Designing a minibinder against an SMI1/KNR4 family protein

The target is an SMI1/KNR4 family protein from Chryseobacterium.

Target sequence: MLEQFKELIKKAEKLEKKPKFYGSNSEENISKVENALQLKFDVFLKTYLLEFGGGGFSDLLYTNGILPENPLSNDVCTLYGATVYARQEFQLPDNFLVINSNFPSDVLVLDTHCGIIYNYEMLLKNRSSTLYPSFENYLLTEWNALIEEY

Starting binder: MKSLREERYERRKKIQKLAEELYKEFEESGELDVDLEGVVKFIKEKGLNDLEIEALAQQLDLMAKFPSFYGADVEIDEETAKKLINALRKRLKQ

Predicted complex (target, then binder):
């Protein structure tokens, strides 16, 4: 399921900067975050969290995830912290999961009802049109684009 | 031509720089009492619109709460950030 992404990581590792991932999470950690947010994650997102956990390149390409040692961390680099902050401070709709933090202007959100990823502008409280049809498409598209920039 | 990723990053860095400048201005004055007049002067000097003023307030809150995420050169005291945020939002209501 992650074979294409793993090939992209191999290419990225040949760059002078290596990606930094949060690391493997347990099913229990994922369930804790799902329960705390009252959301259900799709199978590809769960597989990604089980193996990689989140992360990437600081300030270049970074996906919010789960810190294995602290799955309910309030940090905005995590799925939990970013989503709770956005709900509290910006009235983010309850079905959105914040997968890439760019506070205060915008975030990338995954609509957990349909799997589509949008840009959400915090100050306008406005969702873009579809950016990616799925988390898998987002991950592969962005990492391919990054590798082509190097 | 800039990618969406580059545009998002540059927008964030611009707001962060403004927040650092505002905070430093009040820290360097030796007066920790933030007032509306000082904030209004800053807004006029930088030519900030209402959306930028609100973004600046939110950025100060974020930098106080999540300093590691922003990697800021300025350590922002949460109490001072609240005072700056209140002043910025009072200006928005005028």
């Amino acid at each position: 399921m992650l074979e294409q992404f793993k090939e992209l990581i191999k290419k990225a590792e040949k760059l002078e900067k290596k990606p930094k991932f949060y690391g493997s999470n347990s099913e229990e950690n994922i369930s804790k975050v799902e329960n705390a947010l009252q959301l259900k994650f799709d199978v590809f997102l769960k597989t990604y969290l089980l193996e990689f956990g989140g992360g990437g390149f600081s300030d270049l390409l970074y996906t919010n995830g789960i810190l294995p040692e602290n799955p309910l961390s309030n940090d905005v680099c995590t799925l939990y912290g970013a989503t709770v902050y956005a709900r509290q401070e910006f009235q983010l709709p309850d079905n959105f999961l914040v997968i890439n933090s760019n506070f205060p202007s915008d975030v990338l959100v995954l609509d957990t009802h349909c799997g589509i990823i949008y840009n959400y502008e915090m100050l306008l409280k406005n969702r873009s049109s579809t950016l990616y049809p799925s988390f898998e498409n987002y991950l592969l598209t962005e990492w391919n684009a990054l590798i082509e920039e190097y | 031509m800039k990618s969406l990723r580059e545009e998002r990053y540059e927008r964030r860095k611009k707001i962060q720089k403004l927040a650092e400048e505002l905070y430093k201005e009040f820290e360097e004055s030796g007066e920790l009492d933030v007032d509306l007049e000082g904030v209004v002067k800053f807004i006029k000097e930088k030519g900030l619109n209402d959306l930028e003023i609100e973004a600046l307030a939110q950025q100060l809150d974020l930098m106080a709460k999540f300093p590691s995420f922003y990697g800021a050169d300025v350590e922002i005291d949460e109490e001072t950030a609240k005072k700056l945020i209140n002043a910025l939002r009072k200006r928005l209501k005028q």

Every structure and binding outcome described here is a computed prediction, not a measurement.

Does R8Q+R12F leave predicted affinity intact? In the binder's first helix, R8 forms a salt bridge with target D106, hydrogen-bonds to N100 and N102, and touches L108; binder R12 also meets N102. No, predicted affinity drops sharply. The binder cannot be placed reliably, so its new contacts are unknown. Losing R8's charge and polar network is a plausible cause, though R12F may contribute.

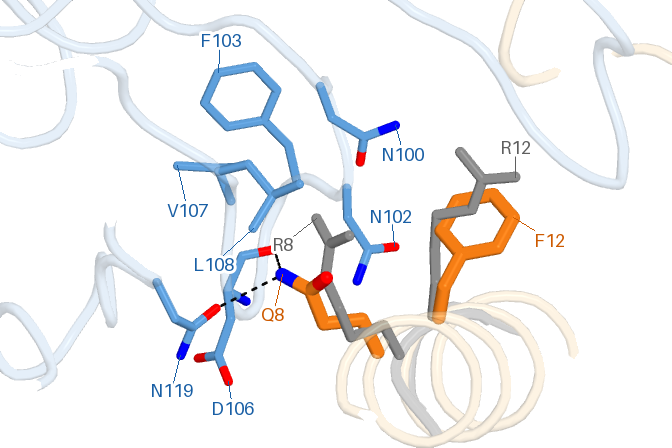
R8Q+R12F near target N100, N102 and D106, with old side chains gray, new ones orange and target residues blue. Throughout, dashed lines are the polar contacts of just the one model drawn; the text goes by what most predictions agree on, which may be fewer bonds.

Is Y9R+F66L predicted to improve on the starting design? Binder Y9 rests against target D59, while F66, in a binder loop, lies across target D75, V76 and Y85. No, it is a large step backward, again without a trustworthy complex. Removing the aromatic rings may leave these surfaces poorly covered.

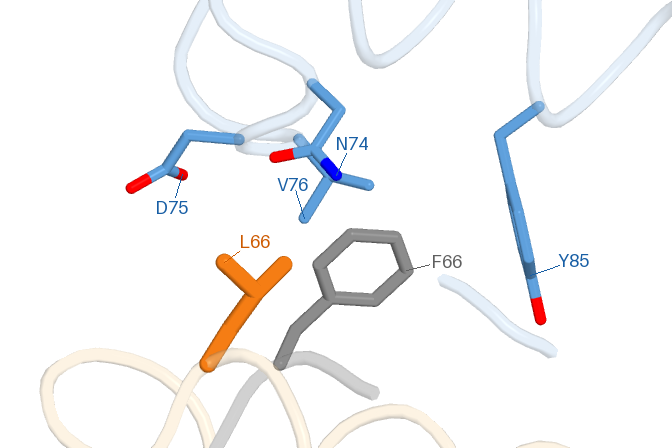
F66L beside target D75, V76 and Y85.

Does S3E+L51E impair binding? Binder S3 grazes target E149, and L51, in the binder's third helix, leans on target L124. Yes, predicted binding is badly impaired, and no dependable arrangement emerges. Either glutamate could be responsible: one may repel E149, and the other brings charge to a hydrophobic contact.

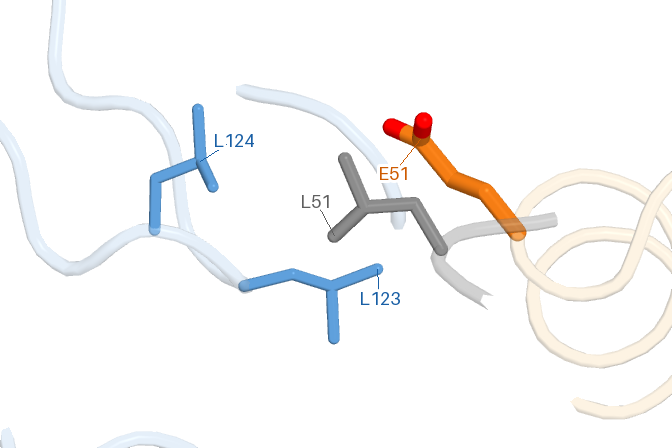
L51E beside target L123 and L124.

Is L51F+D61W deleterious to binding? Binder L51 contacts target L124, and binder D61 hydrogen-bonds to target Y85 while sitting near the like-charged E89. Yes, it is predicted to be deleterious. F51 reaches both target leucines, L123 and L124, and W61 rests on Y85. Binder Q58 gains a hydrogen bond to Y85, but binder F66 loses touch with that tyrosine, so the added bulk may disturb an existing fit.

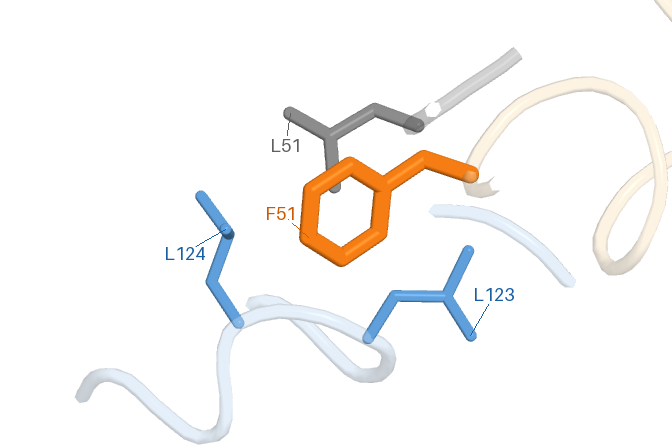
L51F beside target L123 and L124.

What's the verdict on I43V+Q58L? I43, in the binder's second helix, has no lasting target contact, while Q58, in the third, sits against target F90 and P104. The prediction is favorable: binding improves, and this variant becomes the working design. V43 stays off the interface, and L58 keeps the same partners, which probably suit leucine better than a polar amide. Binder D61 also loses both its hydrogen bond to target Y85 and its unfavorable closeness to E89. Neither mutation is tested alone.

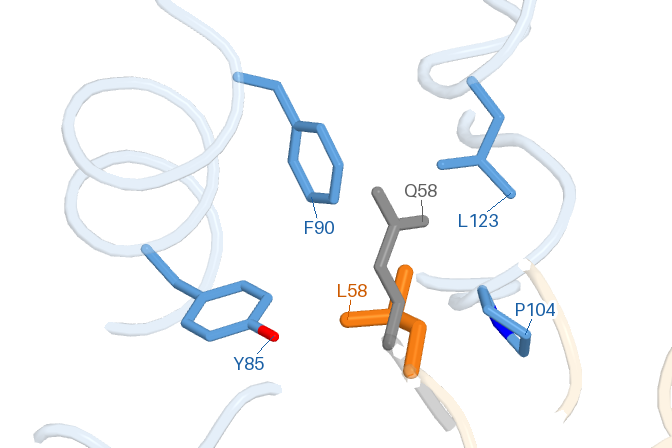
Q58L among target Y85, F90, P104 and L123.

Does E6Q+Q59M preserve the working design's affinity? Binder E6 lies near another negative charge, target E149, and binder Q59 touches target P104. Yes, predicted affinity actually increases, so both mutations join the working design. Q6 only brushes E149, and M59 keeps the proline contact. Relieved repulsion and a more hydrophobic partner for the proline ring could each help.

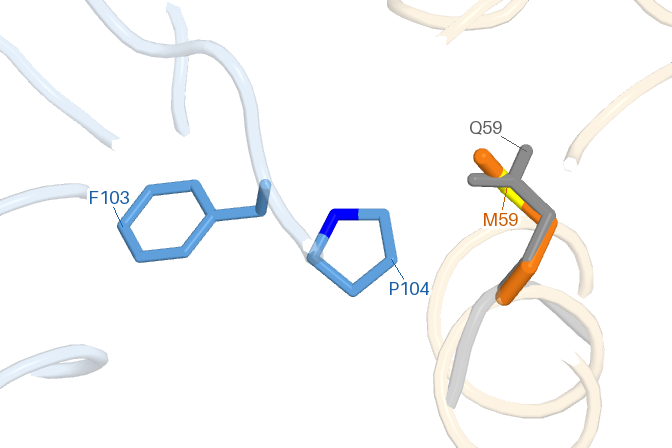
Q59M beside target F103 and P104.

Would S3A+A55G be an improvement? Binder S3 skims target E149, and binder A55 lightly touches target P104 and L123. No, the prediction is roughly equal, and the working design stands. A3 makes no consistent contact, G55 remains marginal, and binder R8 lies less closely against target N102. Neither original side chain seems to contribute much.

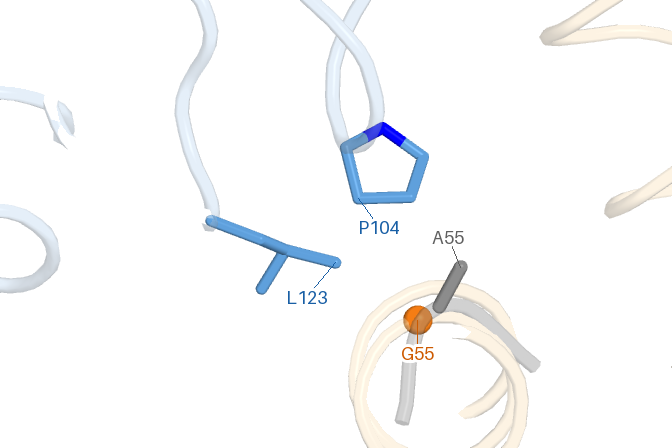
A55G near target P104 and L123.

Does R5W+Y70V weaken binding? Binder R5 forms salt bridges with target E142 and E149, touches L61 and hydrogen-bonds to the L60 backbone. Binder Y70, in the loop, hydrogen-bonds to the backbone of target F103. Yes, predicted binding is much weaker. W5 merely rests on target L60 and L61, and V70 makes no lasting contact. Binder K65 gains a salt bridge with target E89, but binder L4, L51 and F69 shed contacts. The lost polar anchors probably helped seat the whole binder.

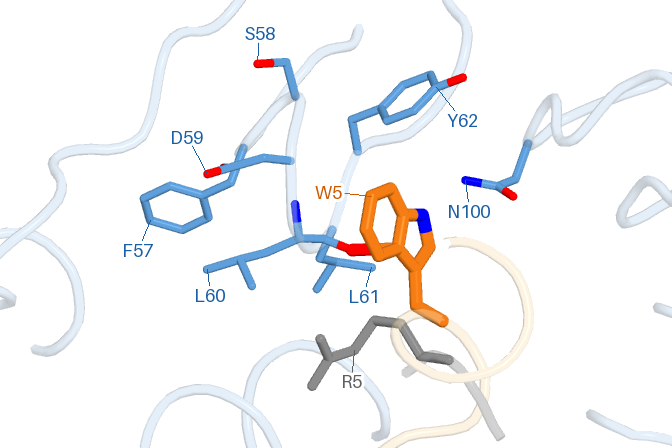
R5W near target D59, L60, L61 and Y62.

Is R11K+D61Q harmful? Binder R11 forms a salt bridge with target D106, and binder D61 now only grazes target Y85. No, it is predicted to be neutral, and it is not carried forward. K11 lies against target S105 instead, Q61 brushes Y85 and E89, and binder L51 slips off target L123. R11's salt bridge looks dispensable, perhaps because binder R8 also pairs with D106.

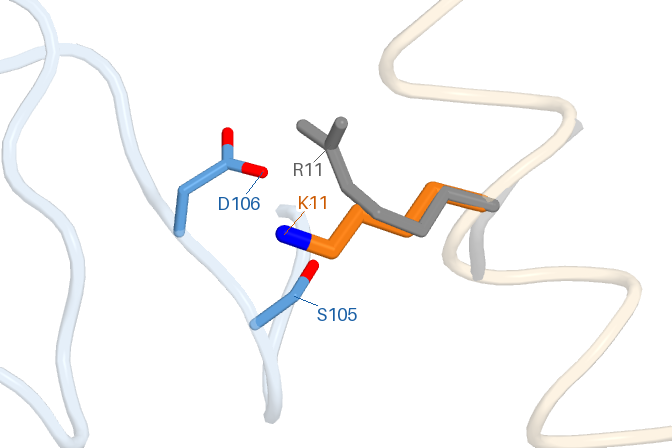
R11K beside target S105 and D106.

What's the verdict on R12N+F69R? Binder R12 touches target N102, while F69, in the binder's loop, nestles among target Y62, V76, C77 and S101. It is unfavorable, with weaker predicted binding. N12 gains hydrogen bonds to target N102, S105 and the F103 backbone, but R69 only skims V76 and C77, and binder I15 and L51 lose contacts. The new bonds apparently cannot make up for the lost hydrophobic packing.

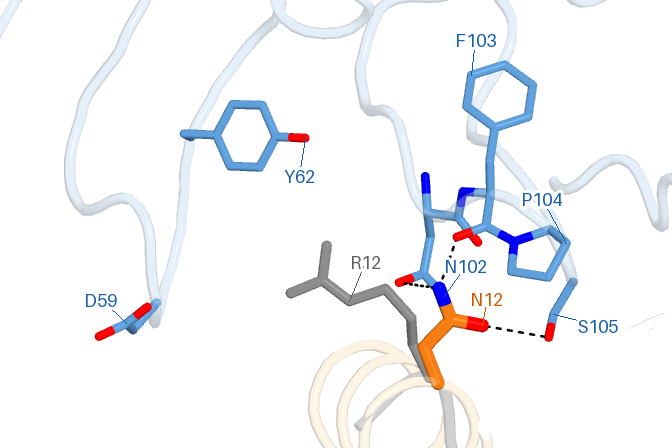
R12N near target N102, F103, P104 and S105.

Does affinity hold up with E52Q+F69Y? Binder E52 has no stable target contact, and binder F69 fills the site at target Y62, V76, C77 and S101. No, predicted affinity drops. Q52 stays clear of the target, while Y69 keeps most of the ring's contacts and hydrogen-bonds to the S101 backbone. The contacts do not explain the drop, though burying a hydroxyl can cost more than its hydrogen bond repays.

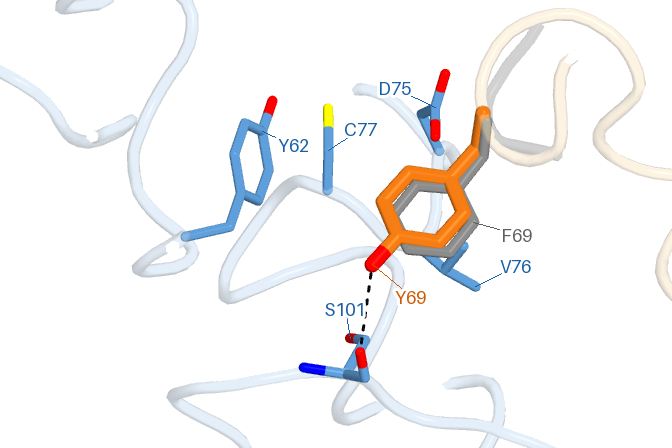
F69Y among target Y62, V76, C77 and S101.

Is R8K+E54K predicted to beat the working design? Binder R8 engages target N100, N102, D106 and L108, and binder E54 rests against target L123. No, it is a step backward. K54 still meets L123. K8 keeps its backbone hydrogen bond to N102 and finds target N119, but loses the N100 bond, the L108 contact and the D106 salt bridge. Together with R8Q, this suggests that the site needs arginine's broad guanidinium group as well as its charge.

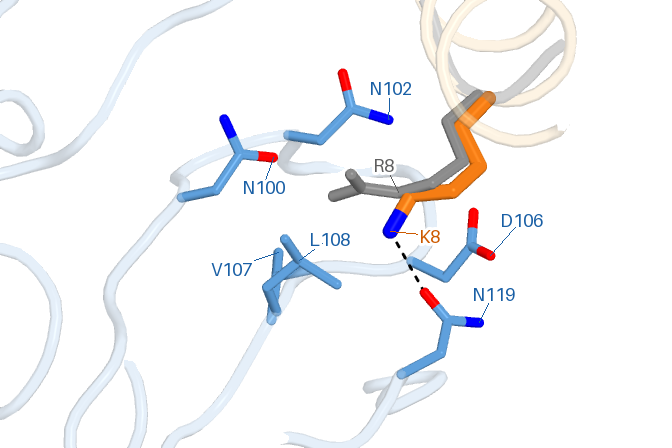
R8K among target N100, N102, D106, L108 and N119.

Does F69L+Y70W impair binding? Binder F69 spans target Y62, V76, C77 and S101, and its neighbor Y70 hydrogen-bonds to the target's F103 backbone. Yes, predicted binding is severely impaired. L69 reaches only V76 and C77, W70 loses the hydrogen bond, and binder F66 parts from target Y85. The loop seems to depend on side-chain shape, which hydrophobicity alone cannot replace.

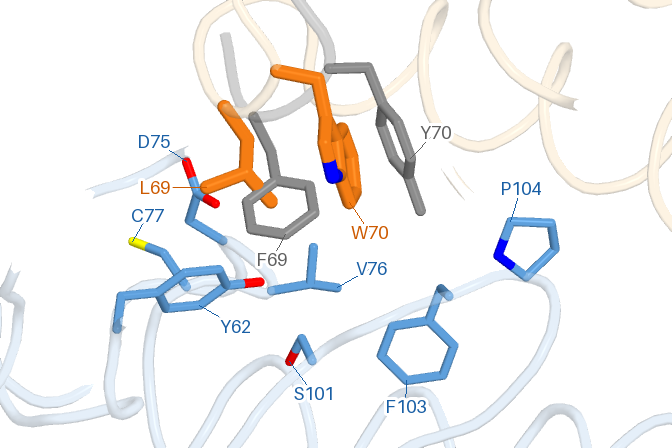
F69L+Y70W near target Y62, V76, C77 and F103.

Is K65E+F66L deleterious? Binder K65 has no persistent contact in the working design, while F66 covers target D75, V76 and Y85. Yes, strongly so in the prediction. E65 makes no lasting contact either, L66 retains only V76, and binder F69 loses target S101. Both variants containing F66L fare very poorly, suggesting that leucine cannot span this patch, although a negative charge near target E89 could add to the harm here.

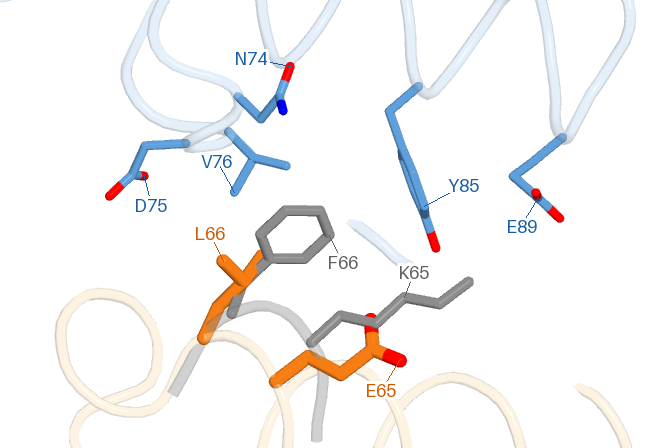
K65E+F66L near target D75, V76, Y85 and E89.

What's the verdict on L51Y+F66D? Binder L51 lies against target L123 and L124, and binder F66 against target D75, V76 and Y85. It is unfavorable: predicted binding weakens. Y51 keeps both leucine contacts. D66 hydrogen-bonds to the V76 backbone but gives up the ring's packing and puts a like charge beside D75, while binder F69 again loses target S101. Position 66 is the likelier source of the loss.

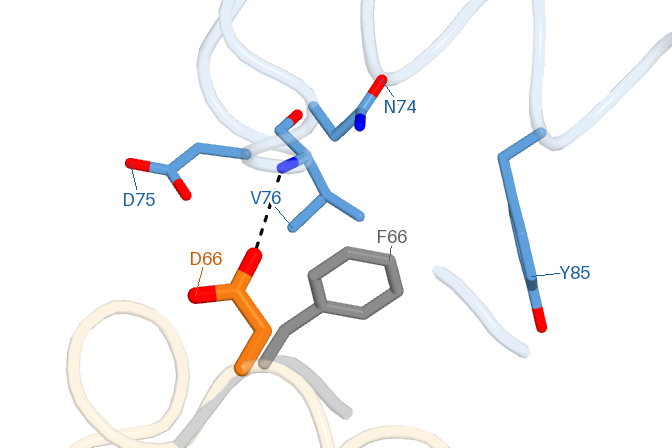
F66D beside target D75, V76 and Y85.

Does R5K+R12K leave affinity intact? Binder R5 ties target E142 and E149 to the region around L60 and L61, and binder R12 touches target N102. No, predicted affinity falls. K12 keeps its contact, but K5 holds only the salt bridge with E142. Lysine preserves the charge yet probably cannot engage as many partners at once as arginine.

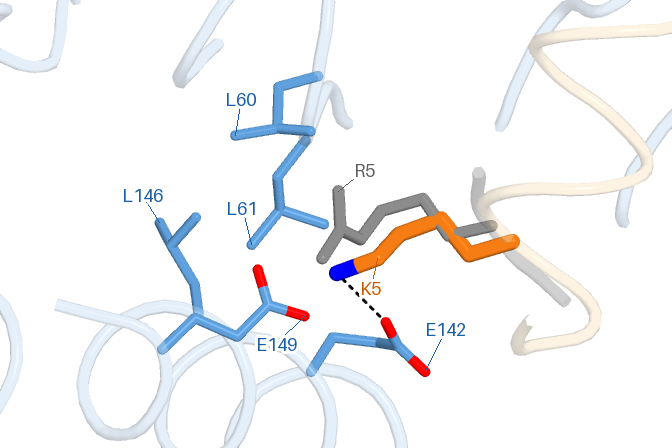
R5K among target L60, L61, E142 and E149.

The best design overall carries E6Q+I43V+Q58L+Q59M. It is predicted to bind far better than the starting design, with a confidently modelled interface.

Final binder: MKSLRQERYERRKKIQKLAEELYKEFEESGELDVDLEGVVKFVKEKGLNDLEIEALALMLDLMAKFPSFYGADVEIDEETAKKLINALRKRLKQ

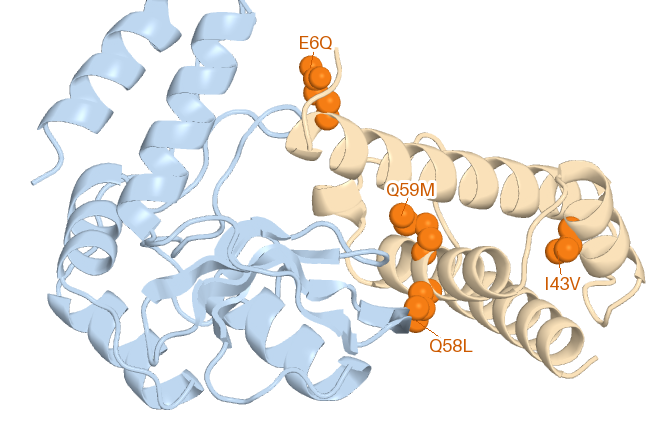
The final complex, with the target pale blue, the binder pale orange and side chains that differ from the start as orange spheres.

What does this target want from a binder? In the binder's first helix, the predictions favor arginine at position 5, for target E142, E149 and the L60 backbone, and at position 8, for target N100, N102 and D106. They also favor an uncharged residue at position 6, near target E149. Along the third helix they favor nonpolar side chains: L51 against target L123 and L124, and L58 and M59 around target P104, alongside the untested binder L62. In the loop they favor F66 and F69 against the target surface around V76, with Y70 bonding to the target's F103 backbone.

The predictions argue against swapping those arginines for lysine, replacing the loop's aromatic residues, or placing acidic side chains beside the target's acidic or hydrophobic patches. Binder positions 3, 11, 55 and 61 appear to tolerate modest changes. Because every variant pairs mutations, each preference for a single position remains an inference.